A nanobody against a DUF2294 domain-containing protein

The starting design is a nanobody that sits against a DUF2294 domain-containing protein from a Syntrophomonadaceae bacterium, using CDR2, CDR3 and part of its framework. All structures and binding outcomes here are predicted rather than measured.

Target: MRVKIEGEISRAMTKYYREMLGKGPEETKVYIIEDMVLVRFRGILTRKEQQLVRTQRGCELVKEMRQVLRDSNIDEEERIIMDCTGFQVISSHCDLSTKTGEMVLIFIMDQNVGRIFSGKSCGKEMVISRHPL

Starting design: QVKLEESGGGSVQAGGSLRLSCAASGHIYRIIAMGWFRQVPGKEREGVARIIAEDGDTWYADSVRDRFTISQDNAKNTVYLQMNSLKLEDTAIYYCTLLYYDDPDSDDPTLVWGQGTQVTVSS

In silico complex, binder last:
Amino acid sequence: MRVKIEGEISRAMTKYYREMLGKGPEETKVYIIEDMVLVRFRGILTRKEQQLVRTQRGCELVKEMRQVLRDSNIDEEERIIMDCTGFQVISSHCDLSTKTGEMVLIFIMDQNVGRIFSGKSCGKEMVISRHPL
Amino acid sequence: QVKLEESGGGSVQAGGSLRLSCAASGHIYRIIAMGWFRQVPGKEREGVARIIAEDGDTWYADSVRDRFTISQDNAKNTVYLQMNSLKLEDTAIYYCTLLYYDDPDSDDPTLVWGQGTQVTVSS
């Protein structure tokens, strides 16, 4: 439904992570739901990380390293979202699964961008329908 | 395809005013929102103001609230930024943005950026 904006976000975030890690994800999907922009990476673990996550200790090391890396890069990730959408990011959240090699980023936006980008006037149907009265 | 033409930039003394304009041309089915970003060289780009075309809802960065006013002229596909009480820190390149549909059958809007216009505030 939002192929152009979601596609631009997907391309920009994939490029950013490829440059930062030396390897991009195998798949990037973007969802815009209400005031949230959700970015889901699959295949985000590097080859070395894939070896490490075979043990509990390795999982802990990978999660810790990725958390530190994310904390140092959060401003740039939020800037990418703002540049692609034209709206402001209020907060962002991230979690990495060492079980699946999947990572989820959620950006909370300053507006209901899901409604705005779809062109639908959710909740405004009642106002518009009764406005001429 | 769609082109944004910014104008109204230039030099002004602190405390002065400028009015930026941004006109959209090309094949536009429906404008969703227009806005302004700015960038000081060596710093990150930041949002300044945004207006949603349908209901006129506005957003302003804290640093410009009460000094800047965004407005639109839907008949001309144009957005304006009235900048009052300008400060040295407002010196930047100002970029217009447009979010629009190009096709009545599309649910997929496009975001475009202008080339930017320089605003310089001097004491």

Numbering runs sequentially along each chain, not by an antibody scheme. In CDR2, Arg50, Ile52, Asp57 and Trp59 cover the target's Phe87, Gln88, Asp110 and Gln111. CDR3 meets the target's N-terminal loop, Thr85, Phe117 and Gly119, while the framework rests on target Arg79, Asp83 and Gly86. Each mutant is a change to the nanobody, built on and compared with the reference, the best design so far.

The first mutant combines p.Leu99Ile and p.Leu111Met in CDR3, where the leucines touch target Phe117 and Thr85, respectively. It is expected to be a stronger binder and becomes the reference. Both contacts persist and Ile99 also reaches target Phe87, although binder Asp102 loses its salt bridge to target Lys4. Fuller hydrophobic packing may explain the gain, but neither substitution can be credited alone.

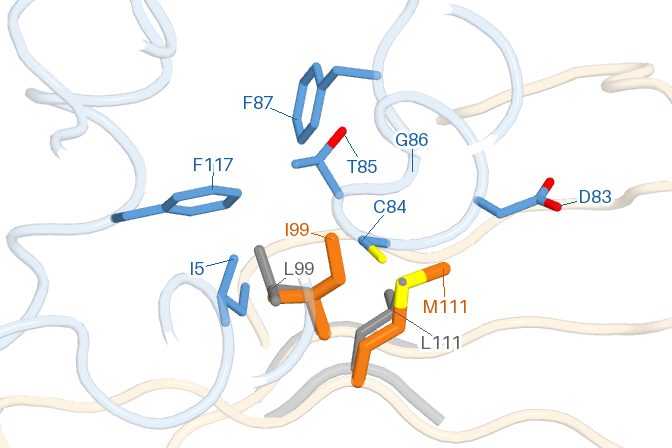
The p.Leu99Ile and p.Leu111Met sites near target Thr85, Phe87 and Phe117, with old side chains gray, new ones orange and target residues blue. These views use one predicted model apiece and draw its polar contacts as dashes; some don't hold up in repeat predictions, and the text doesn't count them.

Next, p.Pro109Ala replaces a CDR3 proline lying against target Ile5 and Phe117. The substitution is predicted to be harmful and is dropped. Ala109 makes a backbone hydrogen bond with target Ile5, and other binder residues pick up contacts, but these apparently cannot replace the ring's packing or its restraint on the loop.

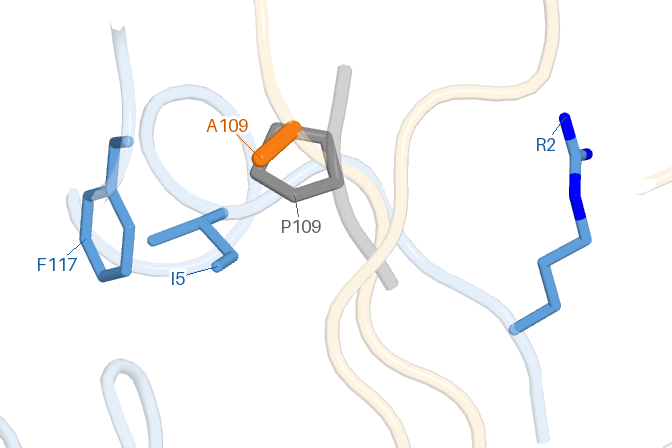
The p.Pro109Ala site with target Arg2, Ile5 and Phe117.

In CDR1, p.Tyr29Phe comes with p.Arg30Ser. Tyr29 has no lasting contact, and Arg30 only grazes target Gly119, Lys120 and Cys122. The pair is predicted to be harmless but no improvement, so the reference stays. The pose shifts and neither new residue holds on to the target, suggesting that these side chains contribute little.

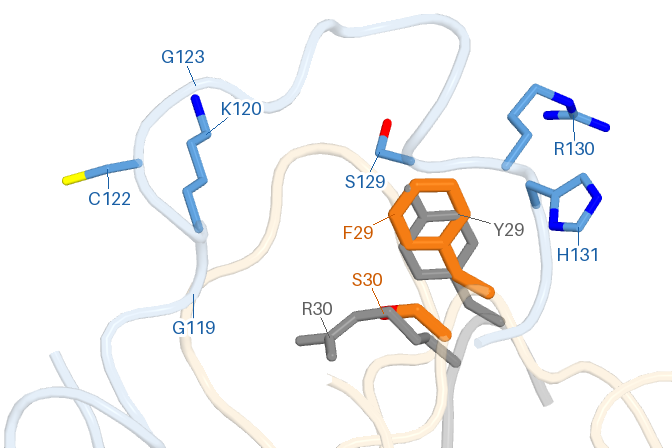
The p.Tyr29Phe and p.Arg30Ser sites with target Gly119, Lys120 and Cys122.

Another mutant pairs p.Ile52Glu in CDR2 with p.Asp107Val in CDR3. Ile52 rests on target Phe87 and Gln111, while Asp107 just brushes target Arg2. This is expected to be a much weaker binder and is discarded. No reliable pose emerges. Placing a charge against the phenylalanine is a plausible cost, though the valine may also matter.

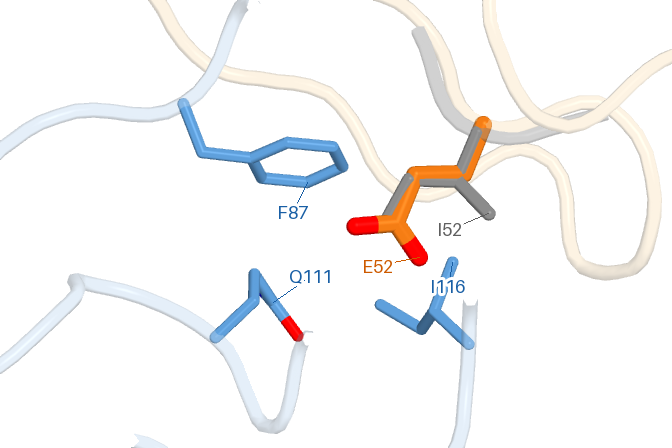
The p.Ile52Glu substitution laid onto the reference pose, with target Phe87, Gln111 and Ile116.

Within CDR2, p.Arg50Leu and p.Ile52Leu change residues that both lean on target Phe87, with Arg50 also forming a salt bridge to target Asp110. Together they are predicted to be very harmful and are not kept. The complex cannot be modelled confidently. Leucine cannot supply the salt bridge, and different branching at position 52 might also disturb the fit.

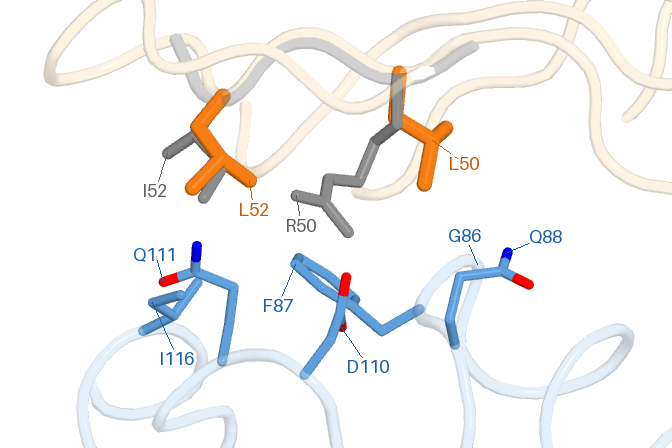
The p.Arg50Leu and p.Ile52Leu substitutions laid onto the reference pose, with target Phe87, Asp110 and Gln111.

Back in CDR3, p.Pro104Ile replaces a proline with no steady partner, and p.Pro109Leu the one on target Ile5 and Phe117. The mutant is expected to be a weaker binder and is set aside. Leu109 keeps those neighbours, and the Ile104 backbone gains a hydrogen bond to target Lys120. The contacts do not explain the loss; a floppier loop might.

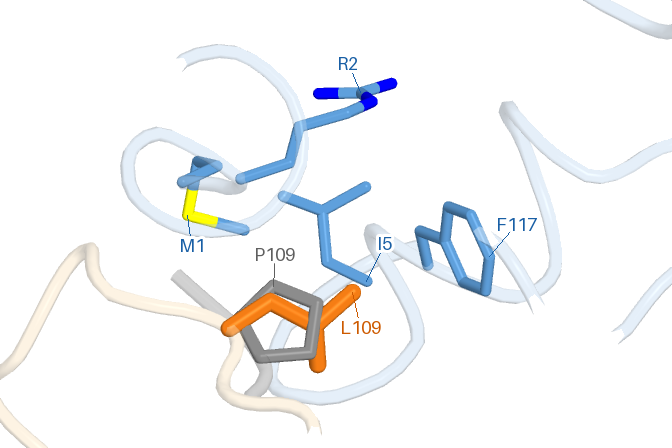
The p.Pro109Leu site with target Arg2, Ile5 and Phe117.

With p.Ala33Phe, an aromatic ring replaces a CDR1 methyl group that lightly touches target Phe87. This is predicted to be very harmful, and alanine stays. There is no trustworthy pose to inspect, but the site may simply lack room for a ring.

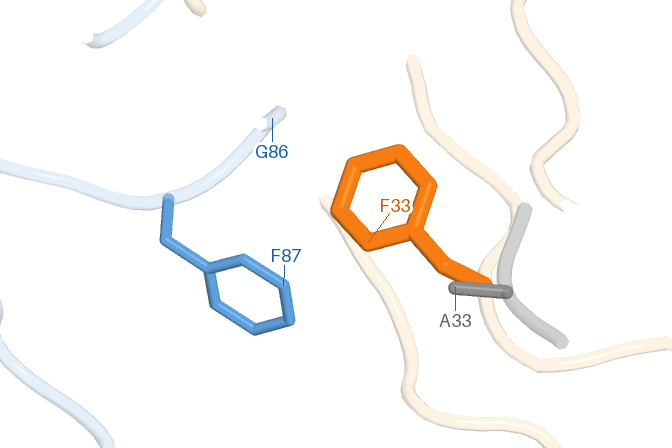
The p.Ala33Phe site with target Gly86 and Phe87.

The substitutions p.Asp108Gln and p.Pro109Ser alter CDR3 neighbours. Asp108 lies along target Arg2 to Lys4 and hydrogen-bonds to the target backbone from Val3 to Ile5, while Pro109 covers target Ile5 and Phe117. The mutant is expected to be a weaker binder and is dropped. Gln108 retains only packing on target Lys4, and Ser109 touches target Phe117 and hydrogen-bonds to its backbone. Despite added packing elsewhere, the hold on the N-terminal loop probably loosens.

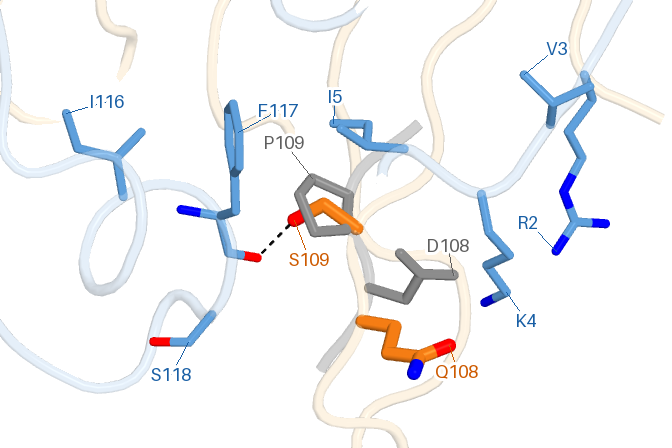
The p.Asp108Gln and p.Pro109Ser sites with target Arg2 to Ile5 and Phe117.

Then p.Tyr101Leu removes a CDR3 tyrosine that hydrogen-bonds to the backbone of target Phe117 and Gly119 and lies against the latter. It is predicted to be helpful and joins the reference. Leu101 hardly reaches the target, but binder Ile32 now meets target Ile116, binder Asp102 regains target Lys4, and the backbone of binder Asp107 hydrogen-bonds to target Arg2. The benefit seems indirect, with a smaller side chain perhaps letting the loops settle.

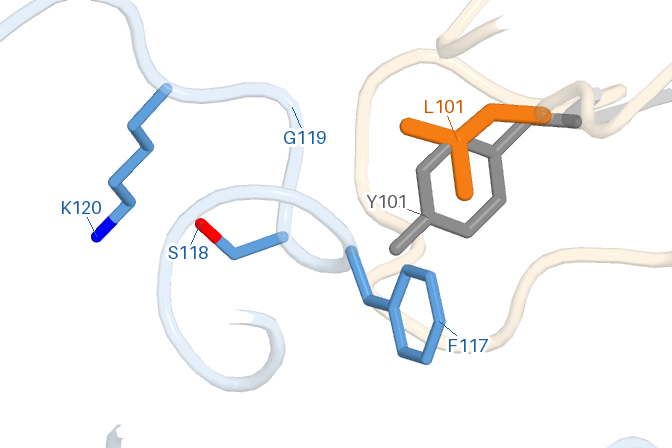
The p.Tyr101Leu site with target Phe117, Ser118 and Gly119.

Binder Ala33 now sits against target Phe87, and p.Ala33Leu gives it a branched side chain. This is expected to be a much weaker binder and is not retained. Its placement is uncertain, but the similar results for leucine and phenylalanine point to bulk as the problem.

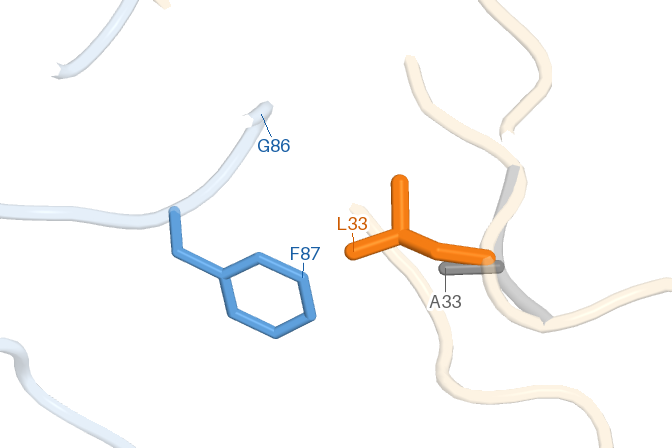
The p.Ala33Leu substitution laid onto the reference pose, with target Gly86 and Phe87.

The next mutant joins p.Ala33Phe to p.Arg50Met. Both original residues contact target Phe87, and the arginine pairs with target Asp110. The combination is predicted to be very harmful, leaving the reference unchanged. No dependable pose results. Methionine apparently fails to make room for the ring, and it gives up the charge as well.

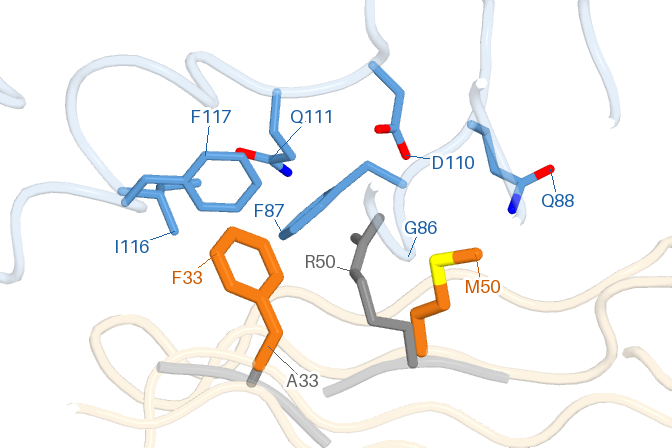
The p.Ala33Phe and p.Arg50Met substitutions laid onto the reference pose, with target Phe87 and Asp110.

In CDR2, p.Asp57Leu replaces a hydrogen-bond partner of target Gln111, while in CDR3 p.Pro109Tyr changes the residue on target Ile5 and Phe117. The double mutant is expected to be a much weaker binder and is discarded. Leu57 scarcely reaches target Gln111, whereas Tyr109 keeps the packing and hydrogen-bonds to the target's Phe117 backbone. The pose shifts, however, separating binder Ile32, Ile99 and Asp102 from target Ile116, Phe87 and Lys4, respectively. These losses probably outweigh the new bond.

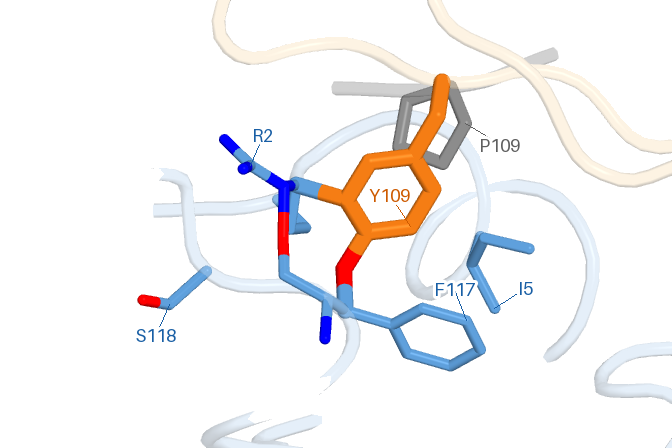
The p.Pro109Tyr site with target Ile5, Phe117 and Ser118.

The CDR3 pair p.Asp103Ser and p.Thr110Trp changes an aspartate with no stable contact and a threonine that skims target Lys4. The mutant is expected to be a stronger binder and becomes the reference. Ser103 stays unengaged, while Trp110 spreads over target Arg2, Val3 and Lys4. Packing rearranges elsewhere, and the links from binder Asp102 to target Lys4 and binder Asp107 to target Arg2 disappear. The broad indole against long basic side chains is the likelier source of the gain, though it is not tested alone.

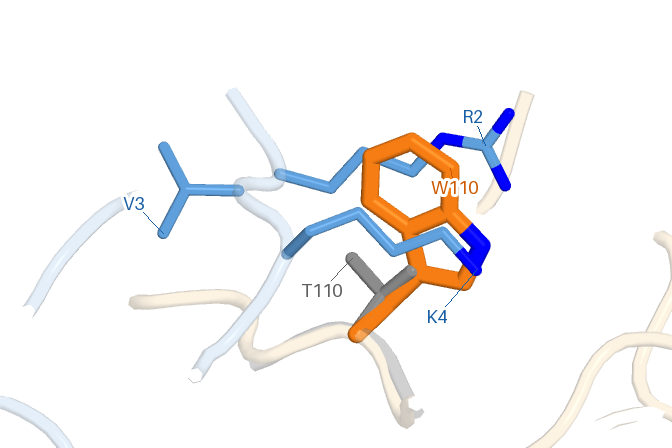
The p.Thr110Trp site with target Arg2, Val3 and Lys4.

Next come p.Gly56Asp, at a CDR2 position without steady contact, and p.Asp102Glu, whose aspartate now forms a salt bridge with target Arg2. They are predicted to be harmless but bring no gain and are not adopted. Asp56 finds no partner and Glu102 keeps the bridge, which suggests that either acid serves.

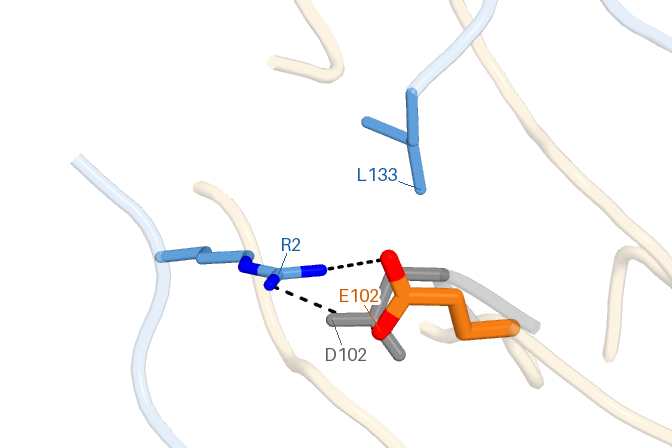
The p.Asp102Glu site with target Arg2 and Leu133.

The reversion p.Leu101Tyr is paired with p.Met111Asn. Leu101 makes glancing contact with target Phe117 to Gly119; Met111 leans on target Ile5 and shares a backbone hydrogen bond with target Val3. The mutant is expected to be a much weaker binder and is dropped. It has no convincing pose. Since earlier references accommodate Tyr101, the polar asparagine at a hydrophobic contact is the likelier cause, though the tyrosine may contribute.

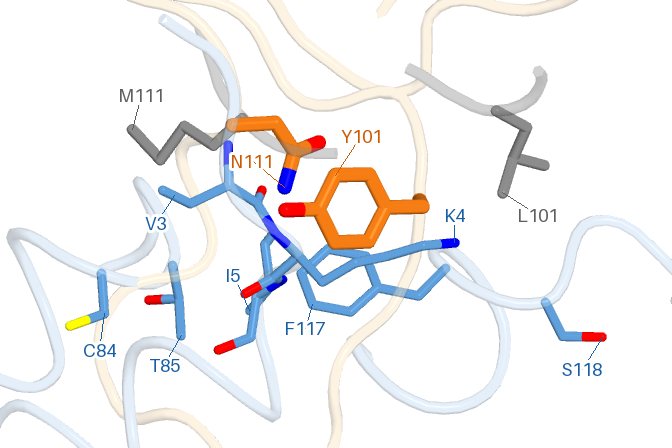
The p.Leu101Tyr and p.Met111Asn substitutions laid onto the reference pose, with target Val3, Ile5 and Phe117.

The best design carries p.Leu99Ile, p.Tyr101Leu, p.Asp103Ser, p.Thr110Trp and p.Leu111Met. It is expected to be a much stronger binder than the start, and its interface is confidently predicted.

Final design: QVKLEESGGGSVQAGGSLRLSCAASGHIYRIIAMGWFRQVPGKEREGVARIIAEDGDTWYADSVRDRFTISQDNAKNTVYLQMNSLKLEDTAIYYCTLIYLDSPDSDDPWMVWGQGTQVTVSS

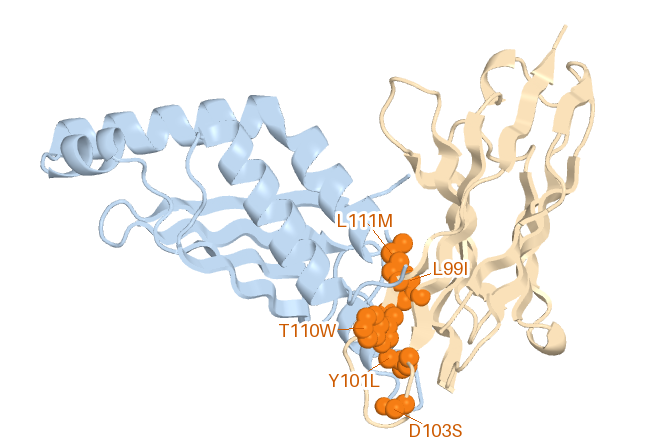
The final complex, with the target pale blue, the binder pale orange and side chains that differ from the start as orange spheres.

The predictions favor a binder that covers the target's hydrophobic Ile5, Phe87, Ile116 and Phe117 and runs alongside its N-terminal loop. Binder Ile32, Ile52, Ile99, Pro109 and Met111 provide the nonpolar cover, with the backbones of the last two hydrogen-bonding to target Ile5 and Val3. In CDR3, the favored combination also has aspartate at 108, a broad aromatic at 110, leucine rather than tyrosine at 101 and an acid at 102. Around this core, binder Arg50 and Asp57 pair with target Asp110 and Gln111, and framework Glu44 and Arg45 with target Arg79 and Asp83.

The clearest things to avoid in the binder are bulk at 33 and replacing Pro109. Less certainly, because the substitutions come in pairs, the predictions disfavor losing Arg50, Asp57 or Asp108, a charge at 52 and a polar side chain at 111. Binder positions 29, 30 and 56 appear tolerant of the changes tried.